# Designing an antibody Fv against a Phenylobacterium antibiotic biosynthesis monooxygenase

Target sequence: MPIMALFRSSRVDRAKYDAIIEQLDLERSPPPGAMTHTCGFDENGICVADVWNTREDFEAFMTDRLAPVFAKLNLDMERPAIIDVYAMSATDAVDRYKPALAVA

Starting Fv, numbered sequentially along each chain: VH: EVQLVESGAEVKKPGSSVKVSCMASGGTVFTHATSWVRQAPGQGLEWMGGILPLFDTINYAQKFQGRVTITADASTSTVYMELSSLRSEDTAVYYCARLEKLINDGGSGHGFGVWGQGTTVTVSS VL: QSALTQPASLSGSPGQSITISCSGSSSDAKLIDSISWYQQHPGKAPKLIIYDVSKRPSGVSDRLSGSKSGTTASLTISGLQAEDEADYYCSSLLGRTGAVFGGGTKLTVL

Modelled complex:
Amino acid sequence: MPIMALFRSSRVDRAKYDAIIEQLDLERSPPPGAMTHTCGFDENGICVADVWNTREDFEAFMTDRLAPVFAKLNLDMERPAIIDVYAMSATDAVDRYKPALAVA
Amino acid sequence: EVQLVESGAEVKKPGSSVKVSCMASGGTVFTHATSWVRQAPGQGLEWMGGILPLFDTINYAQKFQGRVTITADASTSTVYMELSSLRSEDTAVYYCARLEKLINDGGSGHGFGVWGQGTTVTVSS
Amino acid sequence: QSALTQPASLSGSPGQSITISCSGSSSDAKLIDSISWYQQHPGKAPKLIIYDVSKRPSGVSDRLSGSKSGTTASLTISGLQAEDEADYYCSSLLGRTGAVFGGGTKLTVL
């Protein structure tokens, strides 16, 4: 069952987000089960909206990969909201955001 | 390197409750699963329950359901286990154990890599 | 009663190899897929010696090895030494916030 993962924090700005992404090295080591990742910023801070193939894959990423990076960067982690996907669709417009040469 | 430091030994009367603490020194409890495991004298290890605060996930062994409560305080990096309605059979050493991601040449996995020193709880009249 | 069954005791002589079994029932066969092993000396906390069936944490001797076949996981200790005299527990994780332990095996050397 796919899930939506929603994360908000007032403590992660653009520079900190970029540092987190650099540490994660997602193109060389894509996390199992990740489907979509979106990130934006408003007056209340970072907003991340992800879709993952399973809750288990997302939770493993959070505990095994993301939490150590937050600790290394001296950032406190907020609890994410995890919601079961009820419906999902996409258009070909998303293809330009996919990494090249992804391994099958 | 994270260490788990448990509270001191306790002597309790039957029918009372005990609350044991487990502080993670050099790390946080918020992003890691912590389990409680007890060992009665001359007996084996018995899993009681576990908590992962990041996802607000708490599980208890069926044997202890209704008598055990596990909580966490991220601000003090401490996990607590409270066992109520104590009996003489609850005399044991109570360990907290931290689930760690481990890596070797063959890949990664999980196990209880860090243990507290154990808290002796004695239940007697 | 544990879902993981171990012999209560085993013995061996210095220099020998010994194998400690950990069996799940047929209804609990998935428990064996993720077995960890713990060593406990008297008065001490358990120490993780094998995770994920066969992997050793840093600092654990290569005399200790793990394997599985069917519904049985095994811990093998080669070249037995006096320091190997301890209690040994197999364990399986039930997600990140759950676990089960076998009944334990007391290993006596000589």

All structures here are models, so every effect on binding is a prediction rather than a measurement.

## H:Thr31 to Ser, H:Lys101 to Met, L:Arg96 to Tyr

H: and L: mark the antibody's heavy and light chains; unprefixed residues are the target's. Initially, H:Thr31 (CDR-H1) rests against Ala67 and Met77, H:Lys101 (CDR-H3) lies against Asp64, and L:Arg96 (CDR-L3) forms a salt bridge with Glu59.

These changes are predicted to be tolerated, with no clear gain, so the starting design remains the baseline. H:Ser31 only grazes the target, H:Met101 keeps the Asp64 contact, and L:Tyr96 leans on Thr63 and hydrogen-bonds to Asp64. The new contacts may offset the lost salt bridge.

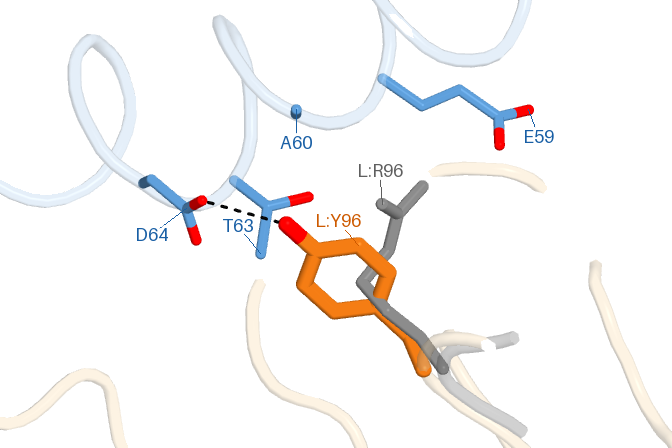
L:Arg96 to Tyr near Glu59, Thr63 and Asp64, with the old side chain gray, the new one orange and target residues blue. Here and below, any dashes link polar atoms that lie close in one sampled model; the discussion ignores those that don't recur across predictions.

## H:Thr31 to Met, H:Leu54 to Arg

H:Thr31 touches Ala67 and Met77, while H:Leu54 (CDR-H2) nestles against Met62, Met77 and Pro80.

The pair is predicted to be severely damaging, and no reliable binding pose emerges. Putting a charge on that greasy patch is a plausible cause, though the longer methionine could also crowd it.

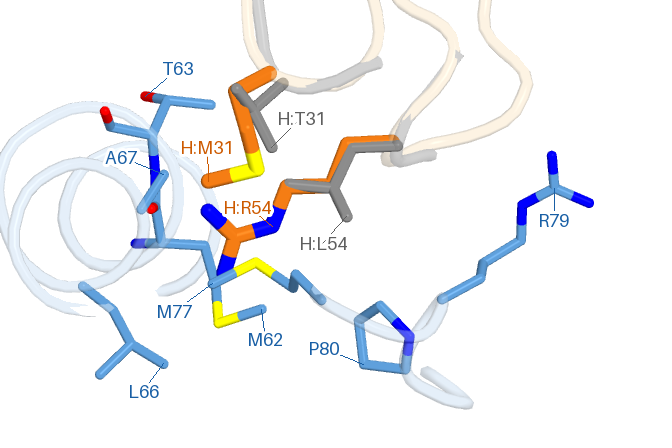
H:Leu54 to Arg and H:Thr31 to Met, overlaid on the baseline pose near Met62, Ala67, Met77 and Pro80.

## H:Pro53 to Gln, H:Phe55 to Ile, H:Asp56 to Asn

In CDR-H2, H:Pro53 makes a backbone hydrogen bond to Arg79, which H:Asp56 also touches. H:Phe55 spans Glu59, Met62, Thr63, Pro80 and Ile82.

The prediction is heavily damaging, with the complex left uncertain. Isoleucine probably cannot cover the ring's footprint, and asparagine removes a favorable charge beside Arg79.

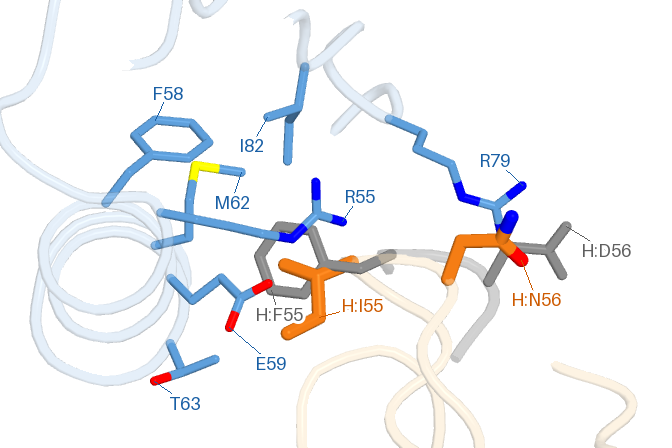
H:Phe55 to Ile and H:Asp56 to Asn beside Glu59, Met62, Arg79 and Ile82.

## H:Phe30 to Trp, H:Thr31 to Phe, H:Asp56 to Glu

H:Phe30 (CDR-H1) lies along Glu78 and Arg79, H:Thr31 meets Ala67 and Met77, and H:Asp56 contacts Arg79.

Enlarging all three is predicted to be very damaging. The Fv has no dependable placement, perhaps because the neighboring aromatics overfill the space.

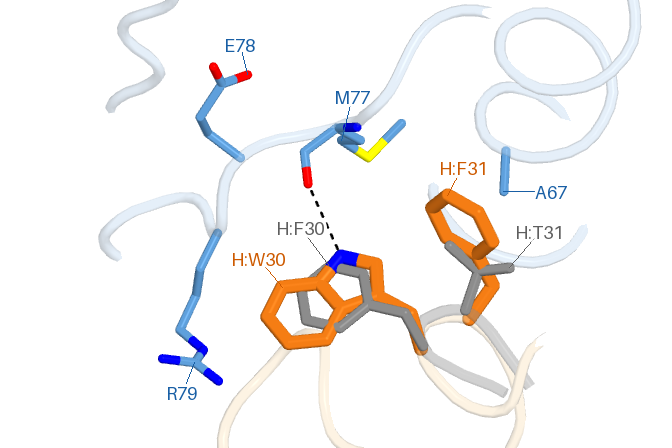
H:Thr31 to Phe and H:Phe30 to Trp near Ala67, Met77, Glu78 and Arg79.

## H:Thr57 to Arg, H:Lys101 to Leu

H:Thr57 (CDR-H2) has no consistent target contact, and H:Lys101 lies against Asp64.

This design is predicted to be advantageous, and both changes enter the baseline. H:Arg57 forms a salt bridge with Glu59, despite the like charge of Arg55 nearby, and H:Leu101 still touches Asp64. L:Arg96 shifts from Glu59 to touch Ala60, hydrogen-bond to Thr63 and pair with Asp64. The gain may come from giving both helix carboxylates an arginine partner. In this baseline, H:Asp56 also forms a salt bridge with Arg79.

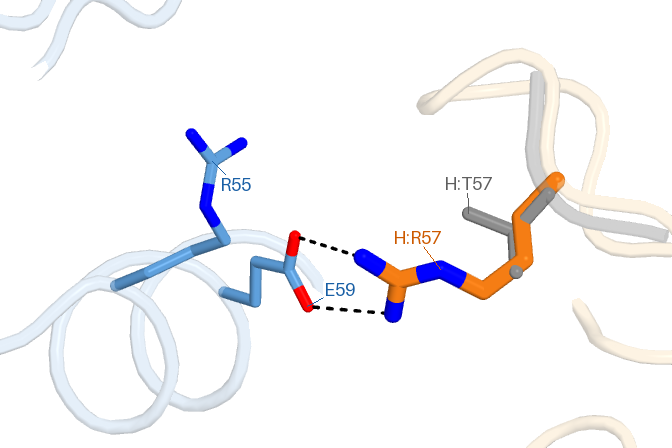
H:Thr57 to Arg beside Arg55 and Glu59.

## H:Phe30 to Leu, H:Phe55 to Ile

H:Phe30 covers Glu78 and Arg79, and H:Phe55 reaches from the helix at Met62 across to Pro80 and Ile82.

Removing both rings is predicted to be strongly damaging, and the model finds no convincing pose. Hydrophobicity alone seems insufficient; the flat aromatic shape may matter at either site.

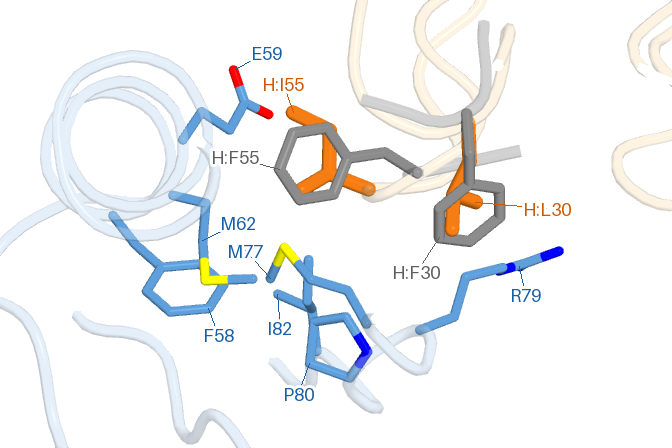
H:Phe55 to Ile and H:Phe30 to Leu near Met62, Arg79, Pro80 and Ile82.

## H:Leu52 to Gly, H:Phe55 to Val, H:Leu101 to Ser

H:Leu52 (CDR-H2) brushes Thr63, H:Phe55 covers the patch around Met62, and H:Leu101 meets Asp64.

Shrinking them is predicted to be severely damaging, leaving the binding mode unresolved. Much nonpolar surface disappears, and glycine may also loosen the loop.

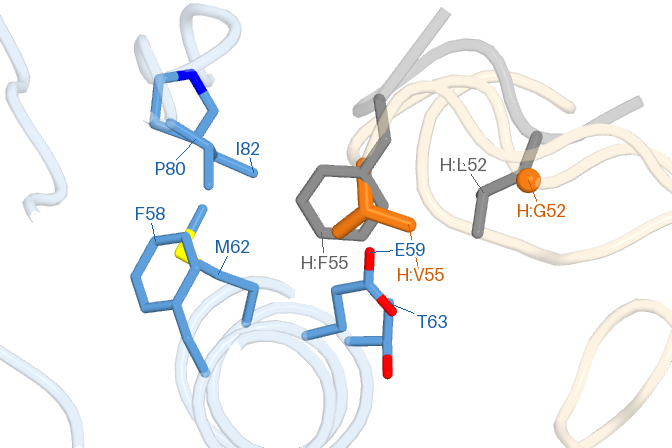
H:Phe55 to Val and H:Leu52 to Gly near Met62, Thr63, Pro80 and Ile82.

## H:Asp56 to Glu, L:Arg96 to Leu

H:Asp56 pairs with Arg79, while L:Arg96 engages Ala60, Thr63 and Asp64.

Here the predicted effect is damaging. H:Glu56 preserves its salt bridge, and H:Leu54 gains a backbone hydrogen bond to Arg79, but L:Leu96 merely skims Thr63. Losing the arginine's polar interactions is the likelier cost.

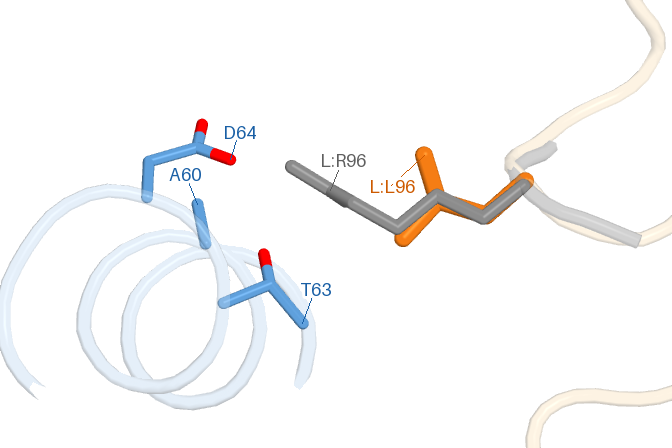
L:Arg96 to Leu near Ala60, Thr63 and Asp64.

## H:Thr31 to Asn, L:Arg96 to His

H:Thr31 sits against Ala67 and Met77; L:Arg96 touches Ala60 and bonds to Thr63 and Asp64.

Together the changes are predicted to be highly damaging. H:Asn31 keeps the threonine's contacts, while L:His96 retains only the Thr63 hydrogen bond. A shorter, mostly neutral histidine probably cannot replace the salt bridge, and a polar amide may suit Met77 poorly.

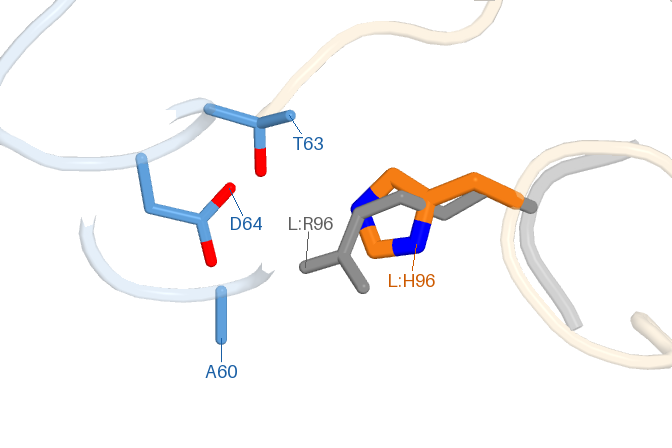
L:Arg96 to His near Ala60, Thr63 and Asp64.

## H:Phe55 to Leu, H:Leu101 to Ile

H:Phe55 contacts Glu59, Met62, Thr63, Pro80 and Ile82, and H:Leu101 rests on Asp64.

Though conservative, the swaps are predicted to be damaging. H:Leu55 holds only Glu59, and H:Ile101 just grazes Thr63 and Asp64. Closer contact between L:Arg96 and Thr63 apparently cannot repay the lost hydrophobic packing.

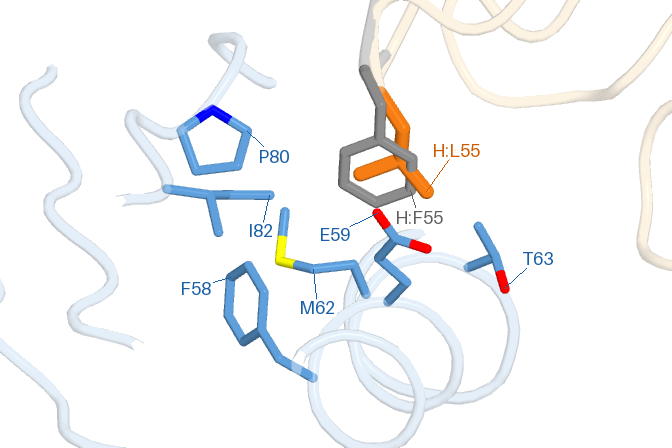
H:Phe55 to Leu near Glu59, Met62, Pro80 and Ile82.

## H:Leu54 to Met, H:Phe55 to His, L:Arg96 to Ser

H:Leu54 and H:Phe55 share the surface around Met62 and Pro80, and L:Arg96 binds Thr63 and Asp64.

This combination is predicted to be very damaging, with no trustworthy complex. Histidine brings polarity to a nonpolar site while serine gives up a salt bridge, so the methionine cannot be judged separately.

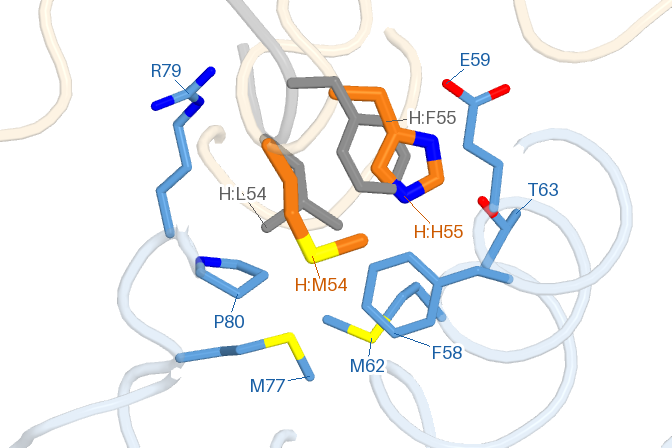
H:Phe55 to His and H:Leu54 to Met near Met62, Met77 and Pro80.

## H:Thr31 to Met, H:Asp56 to Gln, H:His110 to Arg

H:Thr31 touches Ala67 and Met77, H:Asp56 pairs with Arg79, and H:His110 (CDR-H3) hydrogen-bonds to Asp64.

A strongly damaging result is predicted, and the pose is undefined. Glutamine cannot form the salt bridge, and a large residue at H:31 is again suspect. Arginine's own effect is hidden.

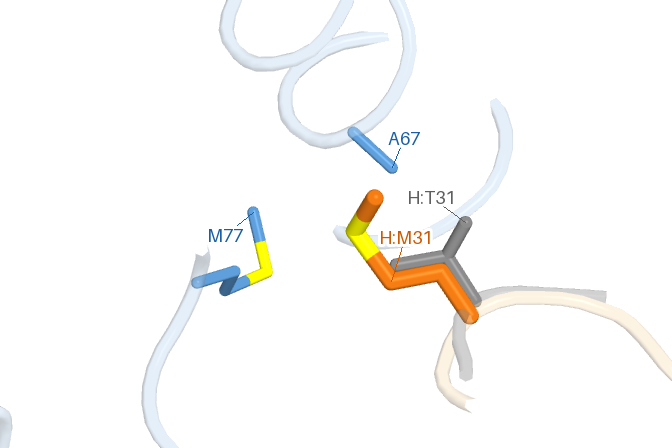
H:Thr31 to Met beside Ala67 and Met77.

## H:Leu54 to Thr, L:Arg96 to Lys

H:Leu54 lies on Met62, Met77 and Pro80, and L:Arg96 contacts Ala60, Thr63 and Asp64.

The changes are predicted to be severely damaging, and the Fv cannot be placed reliably. Threonine likely underfills the hydrophobic patch, while lysine keeps the charge but lacks arginine's broad hydrogen-bonding group.

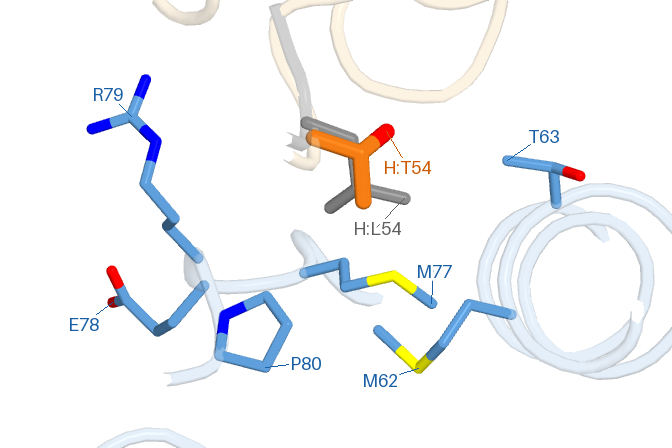
H:Leu54 to Thr near Met62, Met77 and Pro80.

## H:Leu52 to Asp, H:Pro53 to Tyr, H:Asp56 to Asn

H:Leu52 lightly touches Thr63. Arg79 is held by the backbone of H:Pro53 and the carboxylate of H:Asp56.

This reworking of CDR-H2 is predicted to be heavily damaging, yielding no credible pose. It neutralizes Arg79's partner, and the new charge and bulky ring may distort the loop.

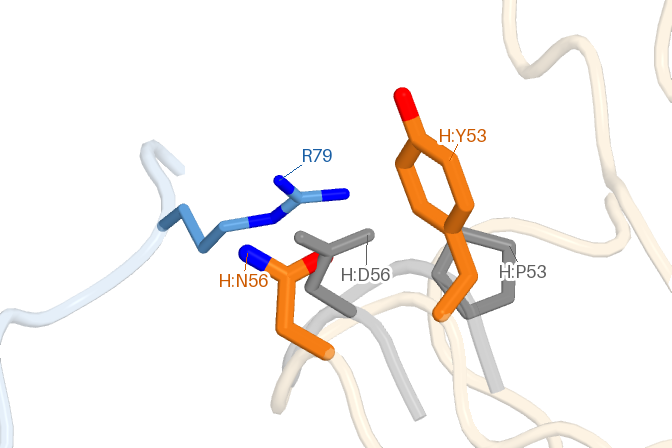
H:Pro53 to Tyr and H:Asp56 to Asn beside Arg79.

## H:Pro53 to Lys, H:Asp56 to Gly, H:Leu101 to Tyr

H:Pro53 and H:Asp56 both engage Arg79, and H:Leu101 touches Asp64.

The set is predicted to be highly damaging, with the binding geometry uncertain. Removing an acid and adding a base near Arg79 probably turns attraction into repulsion; the tyrosine's part is unknown.

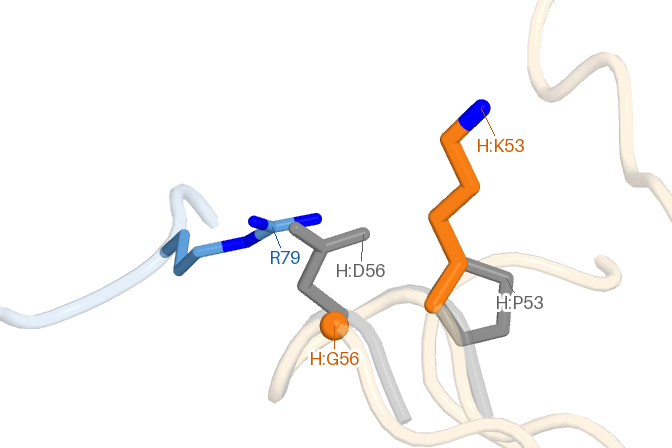
H:Asp56 to Gly and H:Pro53 to Lys beside Arg79.

## H:Pro53 to Leu, H:Ile103 to Glu, H:His110 to Lys

H:Pro53 bonds to Arg79 through its backbone, H:Ile103 (CDR-H3) makes no lasting target contact, and H:His110 hydrogen-bonds to Asp64.

The changes are predicted to be advantageous, and all three join the baseline. H:Leu53 keeps the backbone bond, and H:Glu103 still has no steady partner. H:Lys110 forms a salt bridge with Asp64 and a hydrogen bond to Thr63. L:Arg96 leaves Asp64 to pair with Glu56 and Glu59, also bonding to the Glu56 backbone. Fuller coverage of the acidic helix is a likely reason, although no change is tested alone.

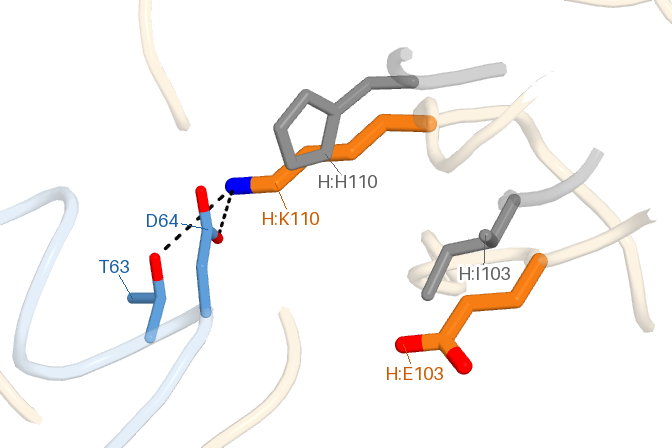
H:His110 to Lys and H:Ile103 to Glu, with Thr63 and Asp64.

## H:Leu101 to Lys, L:Arg96 to Tyr

H:Leu101 rests on Asp64, while L:Arg96 now engages Glu56, Glu59, Ala60 and Thr63.

Against this baseline, the pair is predicted to be very damaging. H:Lys101 scarcely reaches Asp64, L:Tyr96 engages only Thr63, and H:Lys110 loses its Thr63 hydrogen bond. The same tyrosine was part of the tolerated first design, but the arginine now does more and probably costs more to remove.

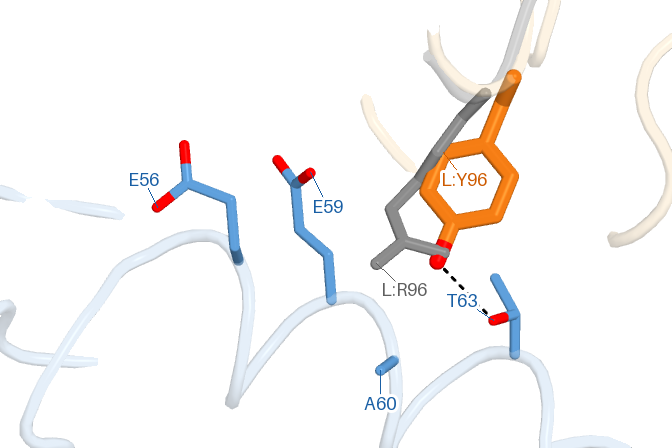
L:Arg96 to Tyr near Glu56, Glu59, Ala60 and Thr63.

## H:Leu52 to Phe, H:Arg57 to Leu, L:Arg96 to Lys

H:Leu52 brushes Thr63, H:Arg57 pairs with Glu59 near Arg55, and L:Arg96 spans the helix from Glu56 to Thr63.

The predicted outcome is strongly damaging. H:Phe52 presses against Thr63, but H:Leu57 falls out of steady contact, L:Lys96 keeps only Glu59, and H:Phe55 loses Pro80. The lost salt bridges and hydrogen bonds seem to outweigh any relief from Arg55 repulsion.

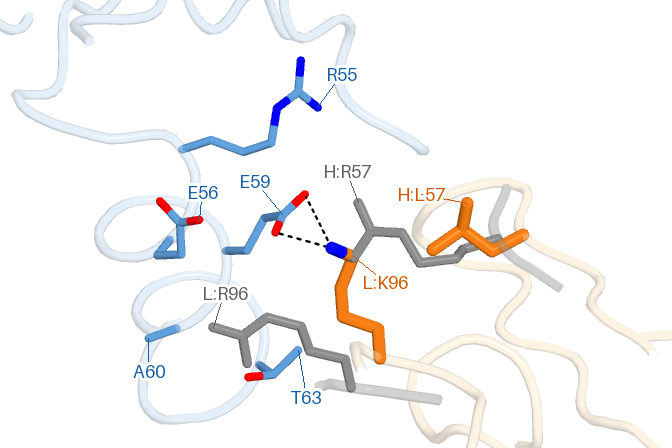
L:Arg96 to Lys and H:Arg57 to Leu near Arg55, Glu56, Glu59 and Thr63.

## What the predictions favor for this target

The best design carries H:Pro53 to Leu, H:Thr57 to Arg, H:Lys101 to Leu, H:Ile103 to Glu and H:His110 to Lys. It is predicted to be far better than the start, with moderate confidence in the modeled interface.

Final sequence: VH: EVQLVESGAEVKKPGSSVKVSCMASGGTVFTHATSWVRQAPGQGLEWMGGILLLFDRINYAQKFQGRVTITADASTSTVYMELSSLRSEDTAVYYCARLELLENDGGSGKGFGVWGQGTTVTVSS VL: QSALTQPASLSGSPGQSITISCSGSSSDAKLIDSISWYQQHPGKAPKLIIYDVSKRPSGVSDRLSGSKSGTTASLTISGLQAEDEADYYCSSLLGRTGAVFGGGTKLTVL

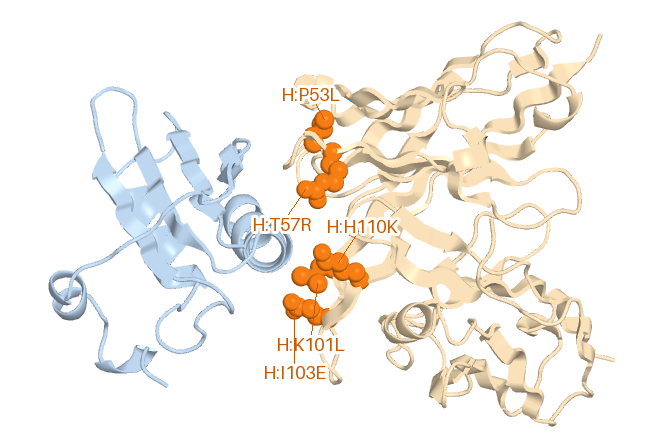
The whole final complex, with the target pale blue, the binder pale orange and side chains that differ from the start as orange spheres.

The predictions favor a hydrophobic center: phenylalanine at H:55 and leucine at H:54, covering Met62, Met77, Pro80 and Ile82. Beside them, H:Phe30 lies along Met77 to Arg79, and H:31 appears to suit a small residue such as threonine. Arg79 is best met by an acid at H:56 and the backbone at H:53.

The helix bearing Glu56, Glu59 and Asp64 favors long, positive side chains: arginines at L:96 and H:57, and lysine at H:110. Charge need not go everywhere, since leucine serves at H:101 beside Asp64.

The models argue against smaller or polar residues at H:54 and H:55, bulk at H:31, neutralizing H:56, and replacing L:Arg96 once its network has formed, even with lysine. Because the changes came in groups, each of these preferences is an inference.